Student: The target is an SgcJ/EcaC family oxidoreductase from Bacteroidota: MSTHKLTLCLFLVFVSFSSFAQGGSQAIERDKTAIDSQVNRMVSDWNTHEFKNMDAYVTEDVDWVNIVGMWWKGKAEVKSSHQTGFDYFFKGVPFTRKSLDIRFLTSDVAIAHLVCHVGSLFPPDGIDRVTNRTPETDNLLTLVYVKKNGTWLLSSGQNTLIDPRATKLPTTH

The starting nanobody, numbered sequentially, is: QVQLVESGGGLVQAGGSLRLSCAASGFSFGFLMMAWYRQAPGKEREWVAAIIVINDDTKYADSVKGRFTISRDNAKNTVYLQMNSLKPEDTAVYYCYVFSYKQYWGQGTQVTVSA

Predicted starting complex, target first:
């Protein structure tokens, strides 16, 4: 009788610890999945070259630093400026996710690093004239997500070119 | 007040050389593309040469390839067009162009190549 009660108590303690650890891991995975989905919405708009869906994935006060250091502040400017660039210089250019890394600063704040492949450009207007084809590139973006009313939204983004010369630096061997 | 200011145009004999300069000022951001265009009397403005600033890639129209060289000086925020082996058909107003999510044009500088 005594040994059976002690064994049951030990079993319940282990089950409780396992369920608690599993619940915490599931919450993190749900948040990562939600952020991943919002990144996909943004990349989908880049590939359709239409930014009508931006209201669904950014905060009202979102800001963006583009590849050349222009700082766009607020959703209206971020939306219209992306639309302008994608109607002209980036017209017809495909974008492919290569990797996404997400880390949490708090339960409601995350940093994502997105590596995105950018297809060949056809400057200045996106029309392929053969002689104006440029090499494809990879870009590294820093993206700050905030959770508002249960929804993860982009609060800040910065786009940076990955320079192949820098990624080929000698190892420290 | 952003500005593009061209210089270096003028009159030159066929076979000669000119160097155009375009100084960019008042920009608080970098450029995606710097280029030269030209317009001969009664003709459409045509592209001549470009630098894609992100990767320093240079492109040339077939009519100038091997004769013209585009370059830039980042410290001075200046783009150059070295024009060698000039021909009468190179006679035009040459315009500096910069793209960074908007188009920016200089005032133009006249290049005249006499036979």
């Amino acid at each position: 009788m005594s040994t059976h009660k002690l064994t049951l108590c030990l079993f319940l303690v282990f089950v409780s610890f396992s369920s608690f650890a599993q619940g915490g891991s599931q919450a993190i995975e749900r948040d990562k999945t939600a952020i991943d989905s919002q990144v996909n919405r943004m990349v989908s708009d880049w590939n359709t070259h239409e930014f009508k869906n931006m209201d669904a994935y950014v905060t009202e006060d979102v800001d963006w630093v583009n590849i050349v250091g222009m700082w766009w502040k607020g959703k209206a400017e971020v939306k219209s400026s992306h639309q302008t660039g994608f109607d002209y210089f980036f017209k017809g250019v495909p974008f492919t996710r290569k990797s996404l890394d997400i880390r949490f600063l708090t339960s409601d704040v995350a940093i994502a690093h997105l590596v995105c492949h950018v297809g060949s450009l056809f400057p200045p207007d996106g029309i392929d004239r053969v002689t104006n084809r440029t090499p494809e590139t990879d870009n590294l973006l820093t993206l700050v997500y905030v959770k508002k009313n249960g929804t993860w939204l982009l609060s800040s983004g910065q786009n940076t070119l990955i320079d192949p010369r820098a990624t080929k630096l000698p190892t420290t061997h | 007040q952003v500005q593009l200011v061209e210089s270096g145009g003028g009159l030159v004999q066929a076979g000669g050389s000119l160097r155009l300069s375009c100084a960019a000022s008042g920009f608080s951001f970098g450029f995606l593309m710097m280029a030269w265009y030209r317009q001969a009397p009664g003709k459409e403005r045509e592209w001549v040469a470009a630098i894609i600033v992100i990767n320093d890639d240079t492109k040339y129209a077939d009519s100038v390839k091997g004769r013209f060289t585009i370059s830039r000086d980042n410290a001075k925020n200046t783009v150059y067009l070295q024009m060698n082996s000039l021909k009468p058909e190179d006679t035009a107003v040459y315009y500096c162009y910069v793209f960074s999510y908007k188009q920016y044009w200089g005032q133009g500088t006249q290049v005249t190549v006499s036979a």

Tutor: All structures and binding outcomes here are computed predictions, untested by experiment.

Student: The first trial combines I52T, I54V and Y101M. In CDR2, Ile52 contacts the target's Pro123 and Thr134, and Ile54 its Ile67 and Leu161. CDR3's Tyr101 meets target Asn66, Met70, Trp72, Gly85 and Phe90.

Tutor: Predicted affinity falls sharply, with no reliable binding arrangement. Shrinking three side chains probably sacrifices hydrophobic packing, though their effects are inseparable. The starting design remains the template.

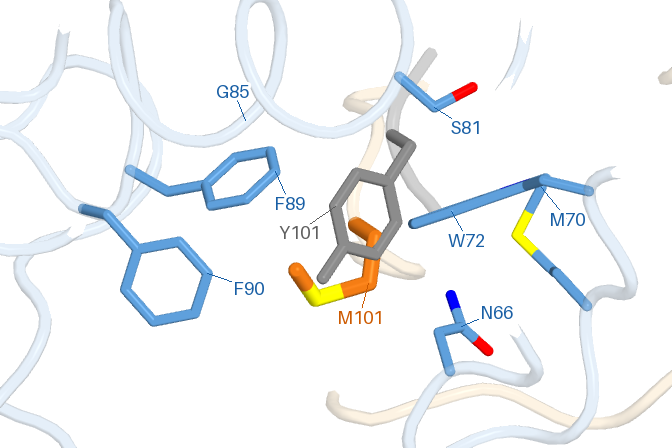
Y101M near target Met70, Trp72 and Phe90, with the old side chain gray, the new one orange and target residues blue. These views use one predicted model apiece and draw its polar contacts as dashes; only those that persist from model to model count as bonds in the text.

Student: What about F29V, I54P and F99S? CDR1's Phe29 rests on target Met70, Ile54 on Ile67 and Leu161, and CDR3's Phe99 on Tyr88 and Phe89.

Tutor: The predicted effect is strongly negative, and the complex becomes uncertain. Two aromatic rings disappear and proline constrains CDR2, so several causes are plausible.

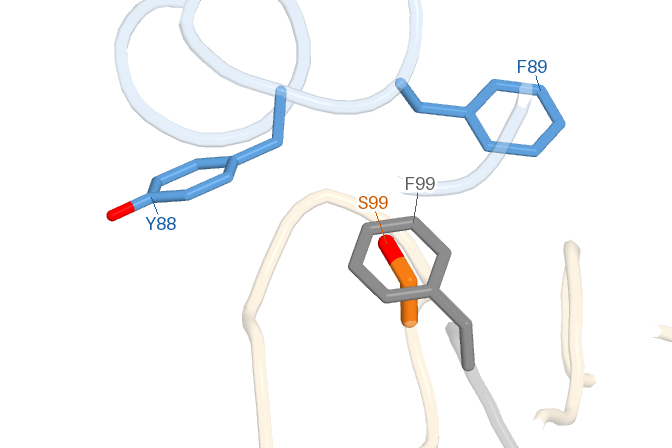
F99S beside target Tyr88 and Phe89.

Student: Next come L32V, F99H and S100A. CDR1's Leu32 contacts target Val68 and Phe89, Phe99 meets Tyr88 and Phe89, and Ser100 grazes Val68 and Met70.

Tutor: Predicted affinity is much lower, without a dependable pose. A shorter valine and a more polar histidine may both poorly suit the hydrophobic surface around target Phe89.

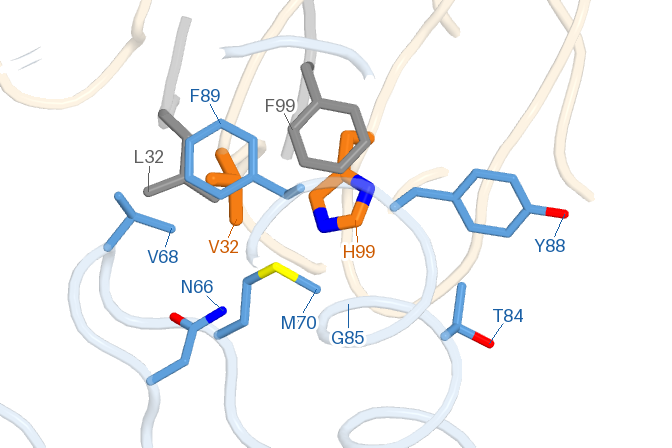
L32V and F99H near target Val68, Tyr88 and Phe89.

Student: And I54S alone, replacing the isoleucine against target Ile67 and Leu161?

Tutor: That is predicted to be very harmful, leaving no convincing complex. Small, polar serine probably cannot cover those two aliphatic side chains.

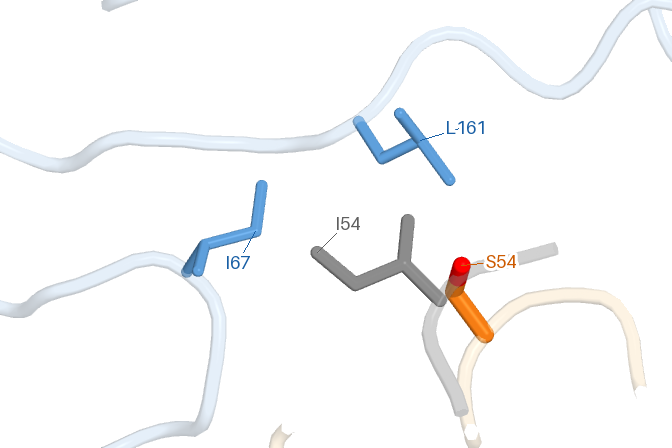
I54S overlaid on the template's pose, beside target Ile67 and Leu161.

Student: What does L32V do alone, given leucine's contacts with target Val68 and Phe89?

Tutor: Predicted affinity falls. Val32 only brushes Val68 and loses Phe89, apparently lacking the reach, while binder Tyr101 trades target Trp72 for Phe89. The drop is milder than in the triple mutation, suggesting that F99H, S100A or both add harm there.

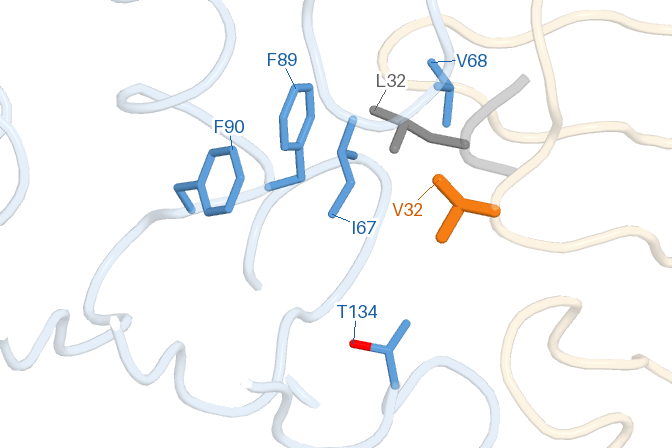
L32V near target Val68 and Phe89.

Student: Then Q103R, in CDR3, where glutamine hardly reaches target Tyr88?

Tutor: Predicted affinity rises, and this becomes the template. Arg103 lies against Tyr88 and hydrogen-bonds to it, probably helped by its length and guanidinium group. Framework Tyr37 and Trp47 gain contact with target Pro124, and Trp47 with Arg129. Meanwhile, binder Gly30 loses its backbone hydrogen bond to Val68, Ile52 leaves Thr134, and Tyr97 leaves Pro124.

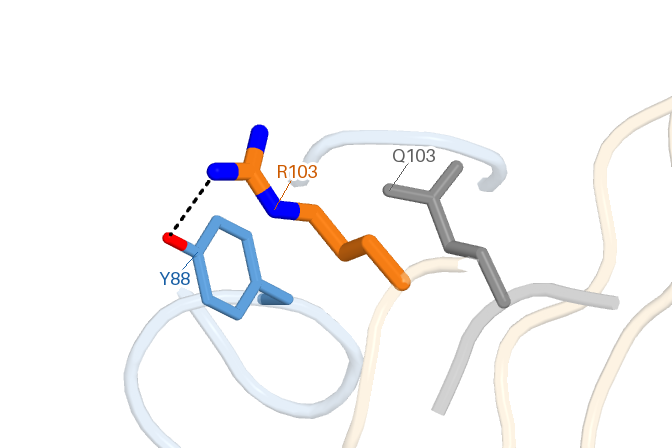
Q103R beside target Tyr88.

Student: How about I52F, I54P and Y101F? Ile52 now contacts target Phe89 and Pro123; Ile54 meets Ile67, Val68 and Leu161; and Tyr101 meets Asn66, Met70, Trp72 and Gly85.

Tutor: Predicted affinity drops steeply, and the binder's placement is unresolved. Phenylalanine may crowd position 52, or proline may disrupt packing at 54, but neither is isolated.

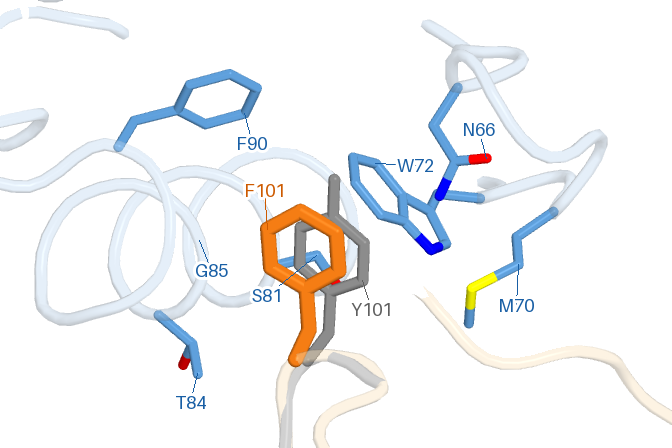
Y101F overlaid on the template's pose, near target Asn66, Met70 and Trp72.

Student: Now F29Y, G30N, I52V and Y101N. Phe29 contacts target Met70, and Gly30 skims Val68 and Met70. Ile52 still meets Phe89 and Pro123, and Tyr101 the patch around Met70 and Trp72.

Tutor: The predicted effect is positive, so all four enter the template. Tyr29 adds target Trp72 and a hydrogen bond to Glu77. Asn30 rests on Val68 and hydrogen-bonds to its backbone, Val52 adds Leu121, and Leu32 gains Met70. Asn101 only grazes Met70 and Thr84, so tyrosine's broad contact is dispensable in this combination. No single mutation can take the credit.

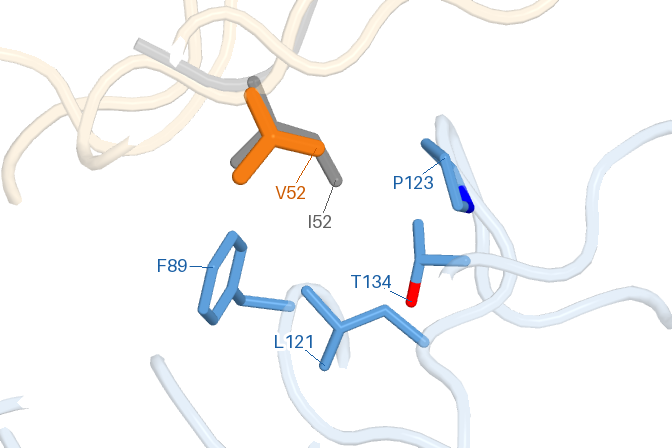
I52V among target Phe89, Leu121 and Pro123.

Student: What if V52N replaces that valine against target Phe89, Leu121 and Pro123?

Tutor: It is predicted to be harmful. Asn52 keeps just a faint contact with Leu121, and binder Ile54 loses Leu161. New contacts elsewhere with target Pro124 and Asp125 do not compensate. A polar amide probably suits this nonpolar site poorly.

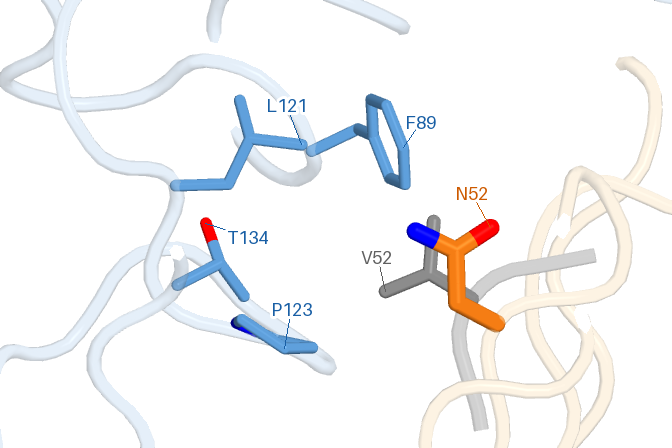
V52N near target Phe89, Leu121 and Pro123.

Student: Consider L32R, M33T, M34V and F99L. Leu32 contacts target Val68, Met70 and Phe89; Met33 meets Phe89, Pro123 and Pro124; Met34 has no consistent partner; and Phe99 covers Thr84, Gly85, Tyr88 and Phe89.

Tutor: Predicted affinity is far lower, and no trustworthy pose emerges. Burying a charge at 32 and removing the ring at 99 are both plausible causes.

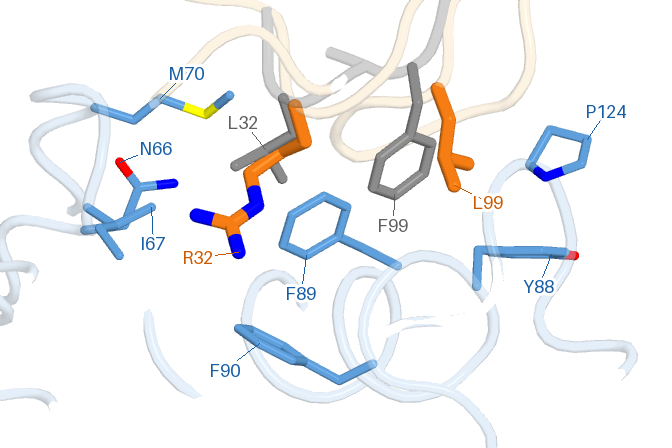
L32R and F99L overlaid on the template's pose, near target Met70, Tyr88 and Phe89.

Student: And N30G, L32Y and M33S in CDR1? Asn30 hydrogen-bonds to target Val68, Leu32 meets Val68, Met70 and Phe89, and Met33 meets Phe89, Pro123 and Pro124.

Tutor: Together they are predicted to be helpful and form the new template. Gly30 gives up its hydrogen bond, but Tyr32 keeps leucine's partners, adds target Ile67 and Phe90, and hydrogen-bonds to Asn66. Ser33 retains Phe89 and Pro124 and bonds to Pro124's backbone. Framework Tyr37 and Tyr60 gain hydrogen bonds to target Asp125 and Thr131, respectively. The ring may fill the site better while serine makes room, though neither is tested alone.

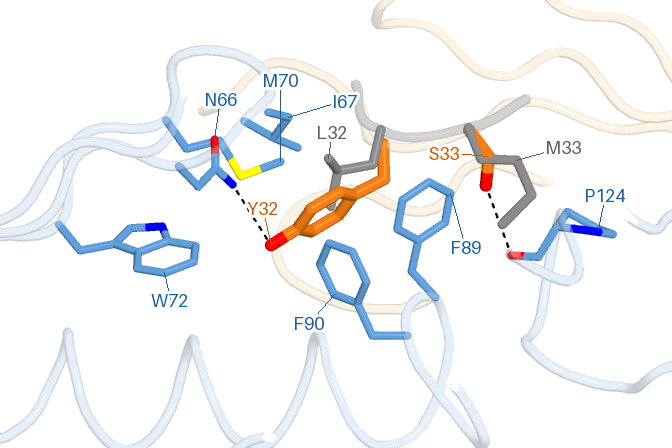
L32Y and M33S near target Asn66, Phe89, Phe90 and Pro124.

Student: Next are Y29F, A50P, D57S and Y97F. Tyr29 contacts target Met70, Trp72 and Glu77; Ala50 meets Pro123 and Pro124; Asp57 skims Thr134 and Pro135; and Tyr97 lies on Pro124, hydrogen-bonding to its backbone.

Tutor: The predicted effect is severely negative, with no credible complex. Two hydrogen-bonding hydroxyls vanish, and proline could distort the strand at 50, but the cause remains unclear.

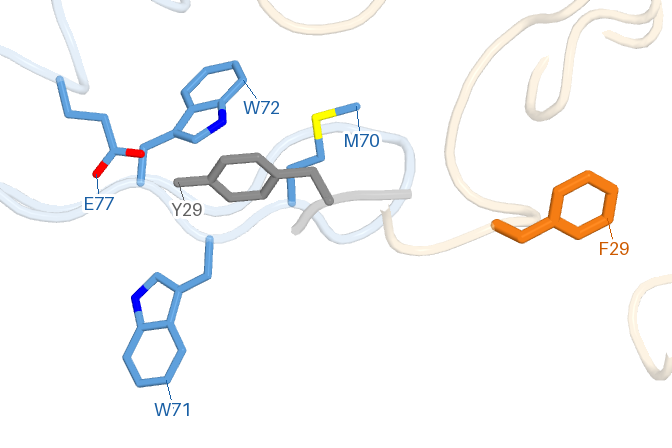
Y29F overlaid on the template's pose, near target Met70, Trp72 and Glu77.

Student: What about Y29V, F99M and S100W? Tyr29 has those same partners, Phe99 covers target Thr84, Gly85, Tyr88 and Phe89, and Ser100 brushes Met70.

Tutor: Predicted affinity falls a long way, and the pose is indeterminate. Methionine may poorly replace the flat ring at 99, or tryptophan may be too bulky at 100.

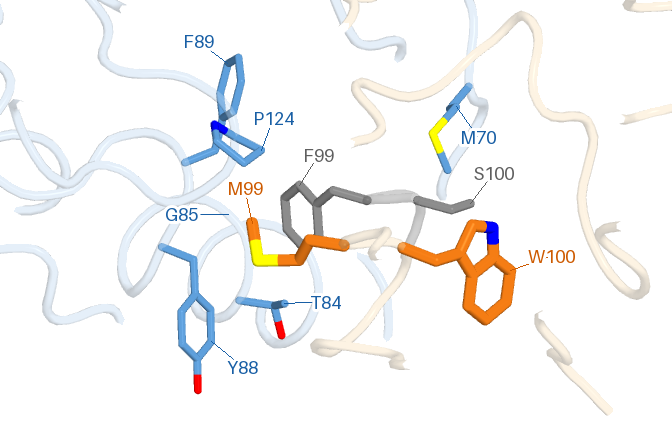
F99M and S100W near target Met70, Tyr88 and Phe89.

Student: Then Y97Q, F99W and R103H, in CDR3? Tyr97 hydrogen-bonds to target Pro124, Phe99 covers the Tyr88 and Phe89 patch, and Arg103 hydrogen-bonds to Tyr88.

Tutor: Predicted affinity is lower. Gln97 scarcely reaches Pro124, Trp99 keeps the aromatic partners but loses Gly85, and His103 contacts Tyr88 and Asp125 without a hydrogen bond. Binder Tyr29 and Ser33 lose their hydrogen bonds too. These combined losses may explain the decline.

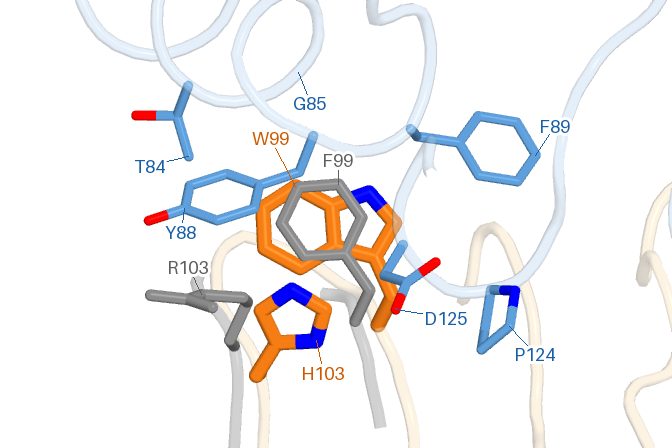
F99W and R103H near target Tyr88, Phe89 and Asp125.

Student: And Y29P alone, replacing the tyrosine that lies on target Met70 and Trp72 and hydrogen-bonds to Glu77?

Tutor: It is predicted to be harmless, with little change either way, and the template keeps tyrosine. Pro29 merely grazes Met70, and binder Val52 loses target Phe89. The contacts do not explain this tolerance, but it suggests that Tyr29 contributes little, and that the steep drops accompanying Y29F and Y29V arise from other mutations.

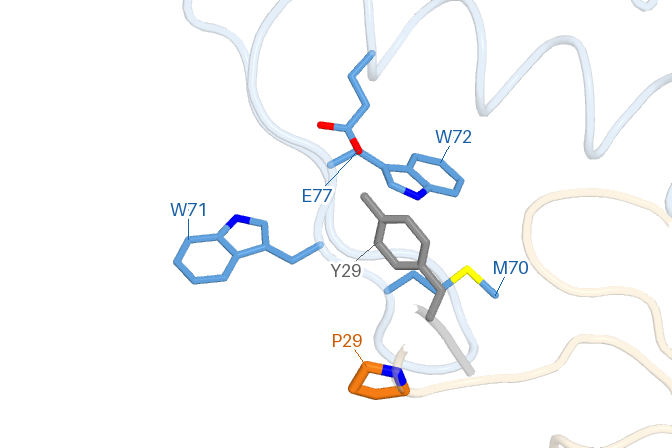
Y29P near target Met70, Trp72 and Glu77.

Student: Which design is best overall?

Tutor: The template carrying F29Y, L32Y, M33S, I52V, Y101N and Q103R, with position 30 back at glycine. Its modelled interface is confident, and its predicted affinity is much higher than at the start: QVQLVESGGGLVQAGGSLRLSCAASGFSYGFYSMAWYRQAPGKEREWVAAIVVINDDTKYADSVKGRFTISRDNAKNTVYLQMNSLKPEDTAVYYCYVFSNKRYWGQGTQVTVSA

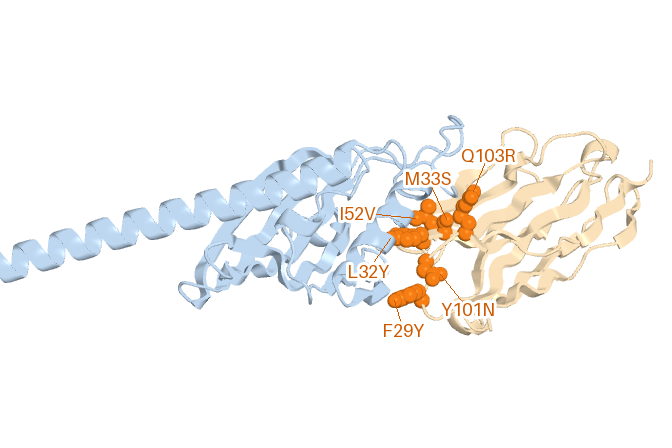
The whole final complex, with the target pale blue, the binder pale orange and side chains that differ from the start as orange spheres.

Student: So what does this target want from a binder?

Tutor: The predictions favor hydrophobic packing around target Phe89, bordered by hydrogen bonds. Single mutations support nonpolar side chains at binder 52 and 54, enough reach at 32, and arginine at 103 against target Tyr88. Combined mutations suggest tyrosine at 32, serine at 33 and valine at 52, and keeping Phe99 and Tyr97. Framework Tyr37 and Trp47 help enclose the target's Pro124 loop, with Lys59 and Tyr60 bonding farther along it, although those four are untested.

Positions 29 and 101 appear more forgiving. The predictions argue against small polar residues at 52 or 54 and valine at 32, and, less certainly, against a charge at 32 or replacing Phe99.